Scientist: The surface in question is a patch of helices and loops on arsenate reductase from Marinoscillum, mixing acidic, basic and hydrophobic side chains.

The target sequence is: MEIAENEMLFIYDSNDLQDREALAYAKSLKHYHVKALDVRKHTFTEWQLEEILERLEMEPDDLINQRSAVYLEEYVGVELSREDALKAIRKHTDLIRTPVAIYHDTARLIGSSYEFIKKEM

The starting design, a 90-residue minibinder, is: GLRLKAYMSGPDGAILNFIIYRGDVEKARFPFKIYGPPTLDNVDEWREVSKIAARRVAERMGASEEDLEEVLEDVDEFFEELRERLEAAQ

Structure prediction before any mutation:
């Protein structure tokens, strides 16, 4: 993915109030032109997911939100290979732990370092 | 019938682990990553998510309604004990 020096890609879940508030906060900072990607509307190629995972320094299993409805319905208790986890994320982008901010050469999963736990709603 | 036990692992107890078994035979094992320590503010939410997960796994194994009730009671018992520990630690 090519992201300009002054851009931030912000991957979020539009159904999540905490994610919507985080997006609004990110836009208020004015450091970056924020490009929002809603996991409910956007899909990722495998190459894009691999780059996101590389920047996050995560394996596909680490990017899966185990509290999501889709996880609990389809995947809980199922052993997934790395390849199957990538396929699952591509099939159901609402599996993705959010929000993820991507800027410069890095990415951050914001929920884990910013009291995201309170955003359970 | 089916029974369930649970324990916590990982950094700061951030992983809940559930084991469903029949007699002495493990039938399923699954973790939840809770992304932070359990607290009095989130423990009830984790209890409900865990019951949904345990029900789903037990249903896939063909659990009877009686088996499901036993498993869900075991989840409730774990979270009652966890809540007591959290209250004592304040």
């Amino acid at each position: 993915m090519e992201i300009a020096e002054n851009e931030m890609l912000f991957i979020y879940d539009s159904n999540d109030l905490q994610d919507r508030e985080a997006l609004a906060y990110a836009k208020s900072l004015k450091h970056y032109h924020v490009k929002a990607l809603d996991v409910r509307k956007h899909t990722f190629t495998e190459w894009q997911l691999e780059e996101i995972l590389e920047r996050l320094e995560m394996e596909p299993d680490d990017l899966i939100n185990q509290r999501s409805a889709v996880y609990l319905e389809e995947y809980v208790g199922v052993e997934l290979s790395r390849e199957d986890a990538l396929k699952a994320i591509r099939k159901h982008t609402d599996l993705i732990r959010t929000p993820v901010a991507i800027y410069h050469d890095t990415a951050r999963l914001i929920g884990s370092s910013y009291e995201f736990i309170k955003k359970e709603m | 019938g089916l029974r369930l036990k649970a324990y916590m692992s990982g950094p700061d107890g951030a992983i809940l682990n559930f084991i469903i078994y029949r007699g002495d035979v493990e039938k399923a094992r699954f973790p939840f990553k809770i992304y932070g320590p359990p607290t009095l503010d989130n423990v009830d939410e984790w209890r409900e998510v865990s019951k949904i997960a345990a029900r789903r796994v037990a249903e896939r194994m063909g659990a009877s309604e009686e088996d499901l009730e036993e498993v869900l009671e075991d989840v409730d018992e774990f979270f009652e004990e966890l809540r007591e520990r959290l209250e004592a630690a304040q």

How does the binder cover that patch?

Colleague: Mainly with its third strand and first helix, which lie over target residues D61 to E79 and also reach the target's R97. All the structures and binding effects here are computed predictions, not measurements. Mutations are always in the binder, and each design is compared with the parent sequence, the best one so far.

Scientist: Take F32V with E45G. On the strand, F32 rests against the target's L72, while E45, in the helix, has no steady partner. What happens?

Colleague: Predicted affinity is far lower, and no reliable bound arrangement emerges. Valine may be too short to reach L72, and glycine can destabilize a helix, so either could be responsible.

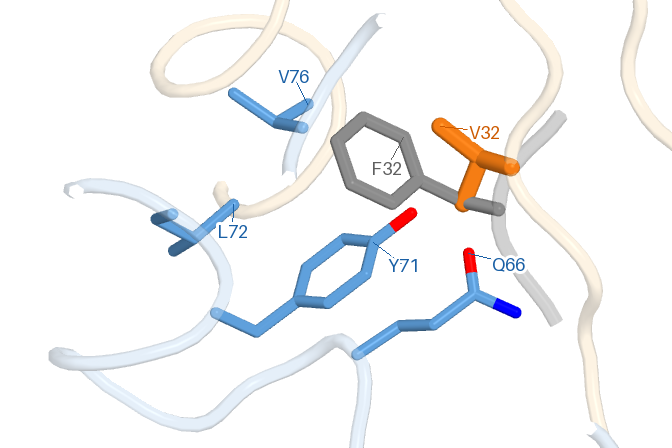
F32V near target Q66, Y71, L72 and V76, with the old side chain gray, the new one orange and target residues blue. These views use one predicted model apiece and draw its polar contacts as dashes; only those that persist from model to model count as bonds in the text.

Scientist: What about F32S and E45Y, again replacing the ring against the target's L72 and the unpaired glutamate?

Colleague: The modelled interaction gets much weaker, with the binder's placement uncertain. Tyrosine suits a helix better than glycine, so suspicion leans toward the shared loss of F32. Small, polar serine offers a leucine little hydrophobic surface.

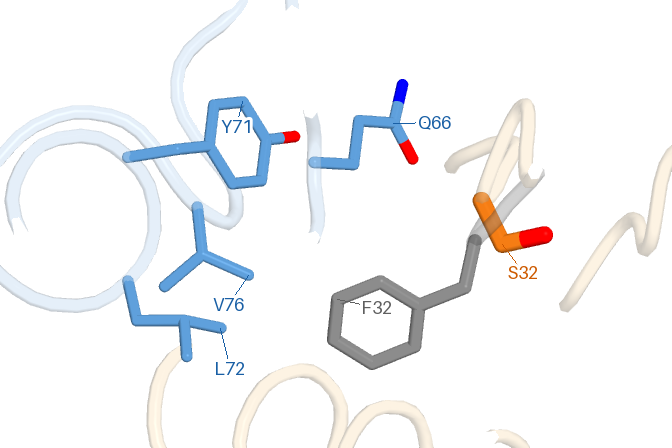
F32S beside target Q66, Y71, L72 and V76.

Scientist: F30N with F32M changes both strand phenylalanines. F30 lies against target V76 and G77, and F32 against L72.

Colleague: Predicted affinity decreases sharply, and there is no dependable complex to inspect. Methionine is hydrophobic but flexible, and asparagine is polar. Losing both broad, flat rings probably leaves this stretch poorly covered.

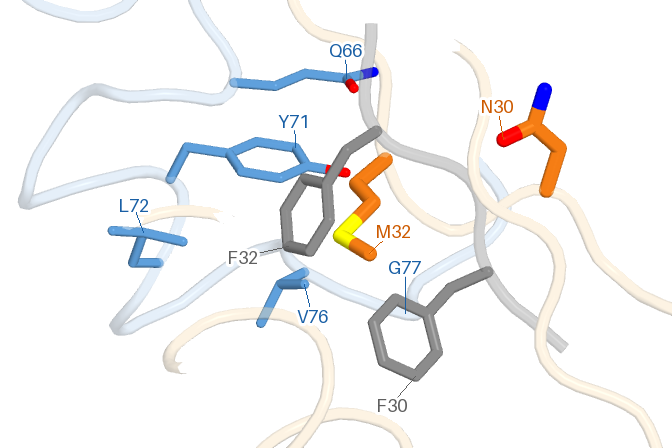
F30N and F32M with target Q66, Y71, L72, V76 and G77.

Scientist: In the helix, R56 hydrogen-bonds to the backbone of target E73 and leans on V76. How does R56D fare alongside E45A, at the unpaired position?

Colleague: Predicted affinity is much lower, with no settled binding mode. Aspartate cannot donate that hydrogen bond and would bring negative charge toward E73. That is a plausible cause, though E45A may contribute.

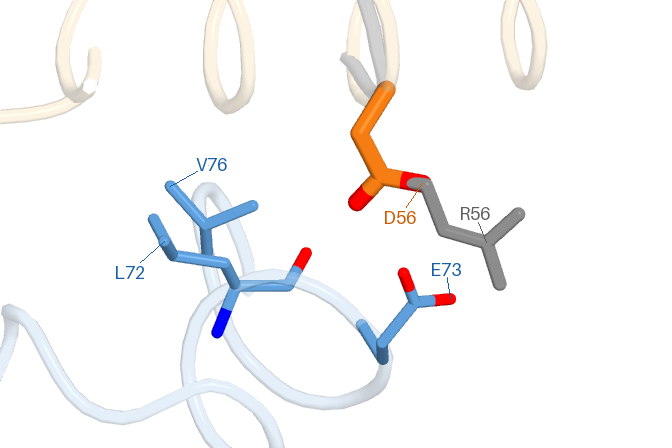
R56D laid onto the parent's pose, near target L72, E73 and V76.

Scientist: And F30S with K33S? F30 covers target V76 and G77. The strand's K33 forms salt bridges with target D61 and D62, touches Q66 and hydrogen-bonds to it through the backbone.

Colleague: A large decrease in predicted affinity follows, and the docking becomes unreliable. Serine keeps a backbone for hydrogen bonding, but supplies neither the ring's surface nor the lysine's charge. Both losses could matter.

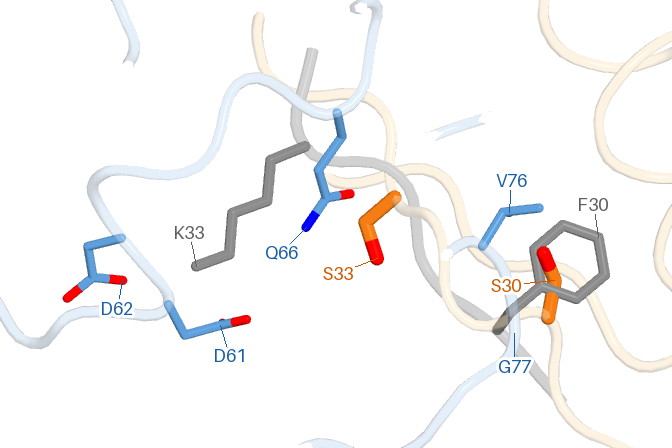
F30S and K33S laid onto the parent's pose, with target D61, D62, Q66, V76 and G77.

Scientist: F30Y adds a hydroxyl to the ring over target V76 and G77. It comes with R60Q, where the helix arginine hydrogen-bonds to the backbone of V76.

Colleague: The modelled interaction gets far weaker, leaving no trustworthy arrangement. Glutamine is shorter and uncharged, so it may serve that backbone carbonyl poorly. Alternatively, the new hydroxyl may not fit.

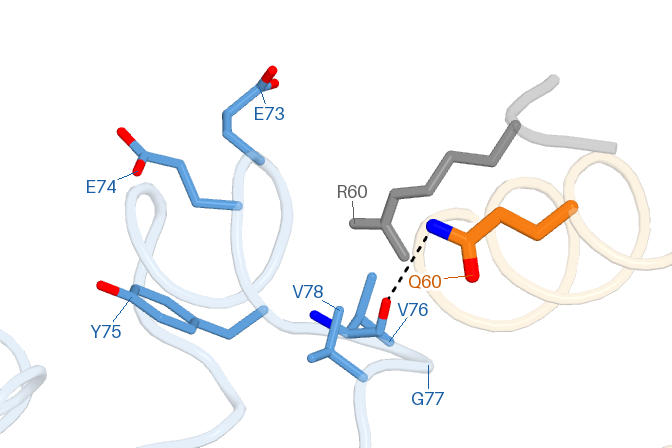
R60Q beside the target stretch from E73 to V78.

Scientist: What do K33D and R60V do? The lysine pairs with target D61 and D62, and the arginine bonds to the target's V76 backbone.

Colleague: Predicted affinity decreases steeply, and the binder finds no clear position. Aspartate would face like charges, and valine's side chain cannot hydrogen-bond, so both changes look unfavorable.

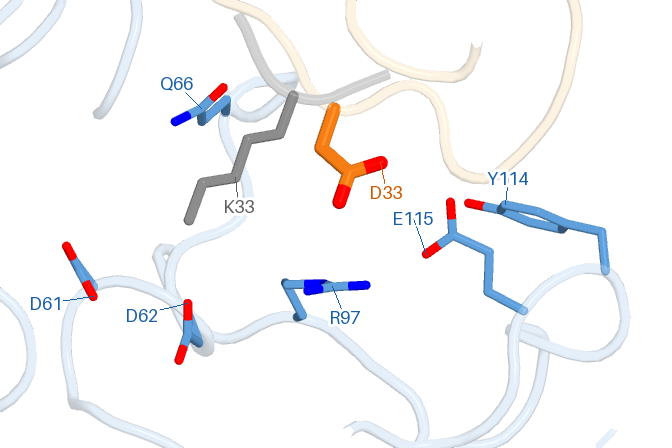
K33D with nearby target residues, including D61, D62, Q66 and R97.

Scientist: Suppose the same two positions, facing the target's aspartates and its V76 backbone, become K33R and R60K.

Colleague: Predicted affinity is lower, though the complex stays defined. K60 keeps the bond to V76. R33 retains the salt bridge to D62 and the backbone bond to Q66, but loses D61 and the packing against Q66. Keeping the charges seems to preserve the arrangement, and the cost could come from either swap.

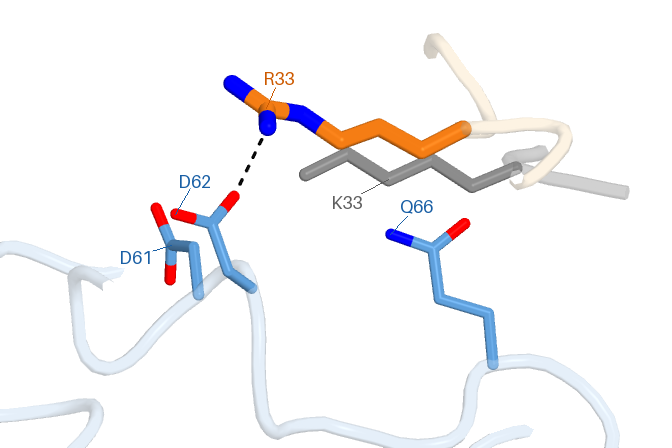
K33R near target D61, D62 and Q66.

Scientist: Next comes V49R with R56Y, both in the helix. V49 nestles against target R67 and L72, while R56 contacts E73 and V76.

Colleague: The modelled interaction gets much weaker, and the binder's position is unresolved. Arginine at 49 would crowd a hydrophobic contact and approach another positive charge. Tyrosine at 56 removes a positive charge near E73. Either might explain it.

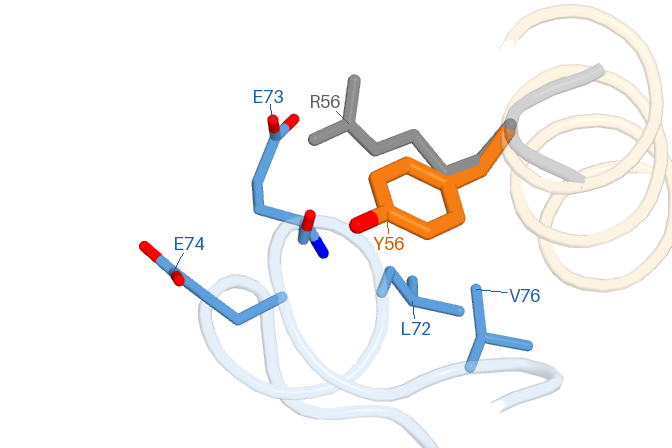
R56Y laid onto the parent's pose, with target L72, E73, E74 and V76.

Scientist: How about A28K with R56K? On the strand, A28 has no steady target contact. R56 bonds to the target's E73 backbone and touches V76.

Colleague: Predicted affinity increases, and this design becomes the parent sequence. K28 reaches target G77, touching it and hydrogen-bonding to its backbone. K56 lies along E73 and V76 and forms a salt bridge with E73. Long, positive side chains appear to suit this acidic region, though the credit belongs to the pair.

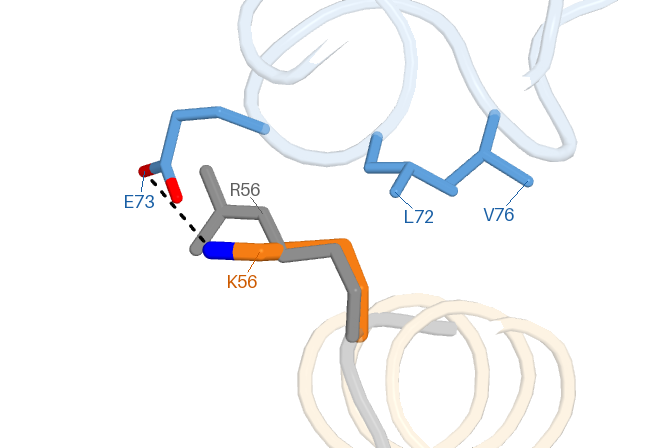
R56K beside target L72, E73 and V76.

Scientist: On that parent, consider N17E in the second strand and S50A in the helix. Neither old residue steadily touches the target.

Colleague: The modelled interaction gets weaker. The new residues make no steady contact either. Elsewhere, binder Y35 gains a hydrogen bond to the target's Q66 backbone and V49 gains contact with R67, but F32 loses Q66 and L72. That loss may matter, but the contacts don't explain how these mutations cause it.

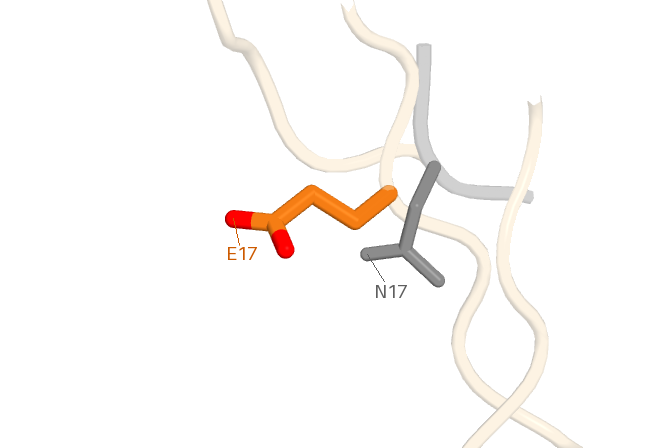
N17E, with no target residue close enough to be drawn.

Scientist: Then E45K with V57I, both in the helix. In this parent, E45 forms a salt bridge with target R67, and V57 sits against V76.

Colleague: Here predicted affinity is far lower. K45 has no steady partner, I57 only grazes V76 and G77, and binder F30 loses contact with both. The charge reversal removes the attraction to R67, while the larger isoleucine may disturb the fit around the loop.

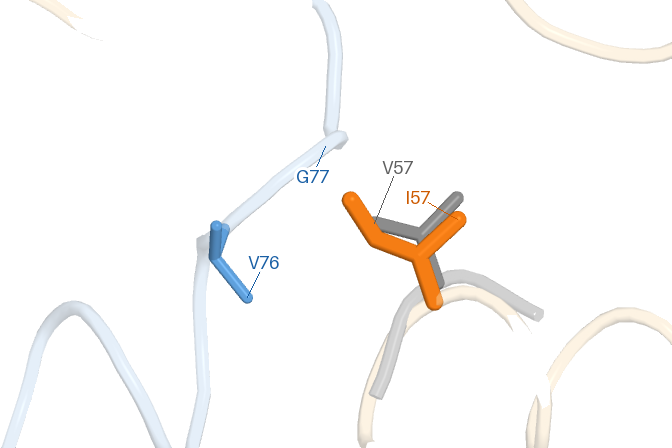
V57I near target V76 and G77.

Scientist: What of K33E with V57A? K33 engages target D61, D62 and Q66, and V57 touches V76.

Colleague: Predicted affinity decreases greatly, without a credible bound structure. Like aspartate earlier, glutamate at 33 would probably be repelled by the target's acidic pair. Alanine may also leave a gap beside V76.

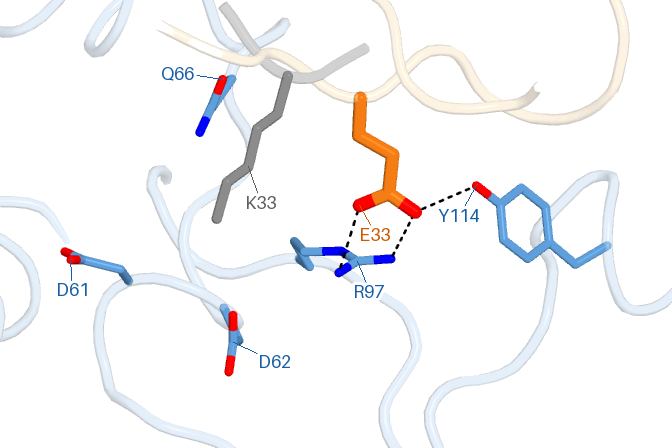
K33E with nearby target residues, including D61, D62, Q66 and R97.

Scientist: Now F32D and E45D. The ring currently contacts target Q66, L72 and V76, and E45 pairs with R67.

Colleague: The modelled interaction gets far weaker, and no convincing complex forms. Putting a charge against leucine and valine is probably costly, and the shorter acid at 45 may not reach R67. Every replacement of F32 so far fares badly, although always alongside another mutation.

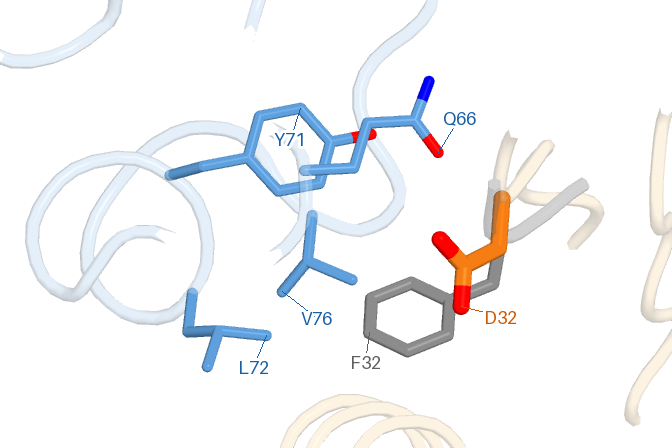
F32D beside target Q66, Y71, L72 and V76.

Scientist: K28R with K56G revisits the two added lysines. K28 contacts target G77, while K56 pairs with E73 and touches V76.

Colleague: Predicted affinity is much lower, and the binding mode is uncertain. Glycine removes the side chain serving E73 and V76 and may loosen the helix. That seems the likelier cause, but K28R isn't tested separately.

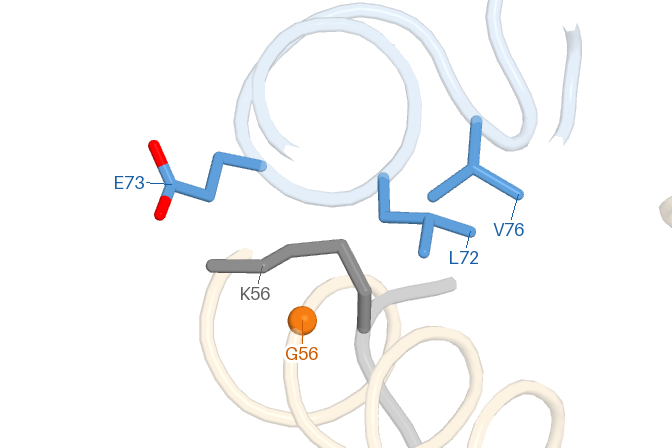
K56G near target L72, E73 and V76.

Scientist: And A14I with K33R? A14, in the second strand, has no steady target contact. K33 has its salt bridges to target D61 and D62 and its contacts with Q66.

Colleague: The modelled interaction gets stronger, so both mutations join the parent sequence. I14 makes no steady contact, and R33 keeps only the backbone bond to Q66. Elsewhere, binder K28 trades target G77 for a salt bridge with E79, F32 gains Y71, V49 gains R67, and F30 loses V76. A small repositioning may be responsible. Since K33R also appears in a design with lower predicted affinity, arginine can't simply be called the better residue.

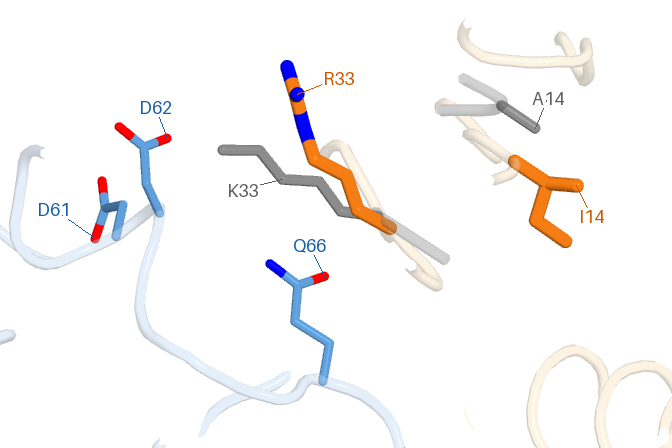
A14I and K33R, with target D61, D62 and Q66.

Scientist: What happens with I34D and Y35F? On the strand, I34 rests against target R67, and Y35 against R97.

Colleague: Predicted affinity decreases. D34 only brushes Q66, R67 and R97, and F35 has no steady partner. Binder F30 regains target V76 and binder P31 gains a backbone bond to Q66, but K28 loses E79, F30 loses G77 and F32 loses Y71. An acid near arginines sounds attractive, yet the lost packing or the missing hydroxyl may count for more.

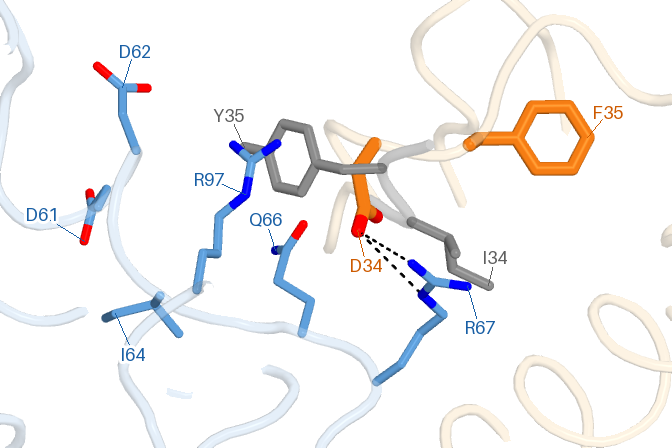
I34D and Y35F with target D61, D62, I64, Q66, R67 and R97.

Scientist: Which design is best overall?

Colleague: The one carrying A14I, A28K, K33R and R56K. Its predicted affinity is far higher than the starting design's, and its modelled interface is well defined.

Its sequence is: GLRLKAYMSGPDGIILNFIIYRGDVEKKRFPFRIYGPPTLDNVDEWREVSKIAARKVAERMGASEEDLEEVLEDVDEFFEELRERLEAAQ

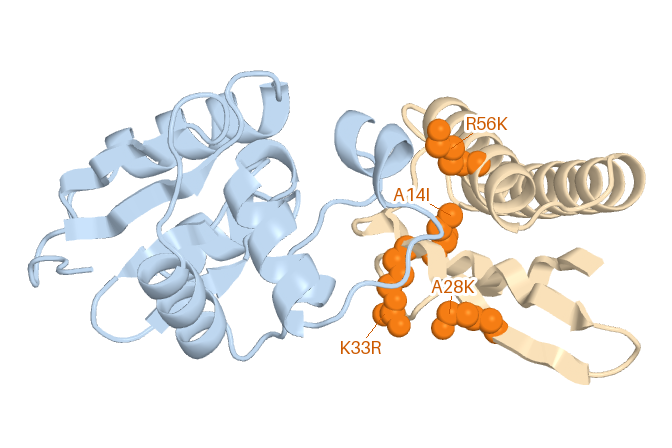
The whole final complex, with the target pale blue, the binder pale orange and side chains that differ from the start as orange spheres.

Scientist: So what does this target want from a binder?

Colleague: The predictions favor a hydrophobic center. Binder F32 covers target Q66, Y71 and L72, with V49 and I52 also against L72, and F30 over G77. Along the strand, I34 meets target R67, Y35 meets R97, and the following loop's P37 touches S112.

Around that center, they favor long, positive side chains toward the target's acidic residues and exposed backbone. Binder K28 pairs with E79, K56 lies along E73 and V76 and bonds to E73's backbone, and R60 bonds to the backbone of E74 and V76. Position 33 holds Q66 through the backbone and does best with lysine or arginine, although its salt bridges are absent from the final model. Binder E45 supplies the opposite charge for target R67.

They disfavor losing the rings at 30 and 32, acids at 33, 34 or 56, positive charge at 45 or 49, and glycine at 45 or 56. Because the mutations all come in pairs, these preferences are inferences, most persuasive where several designs agree, as at F32.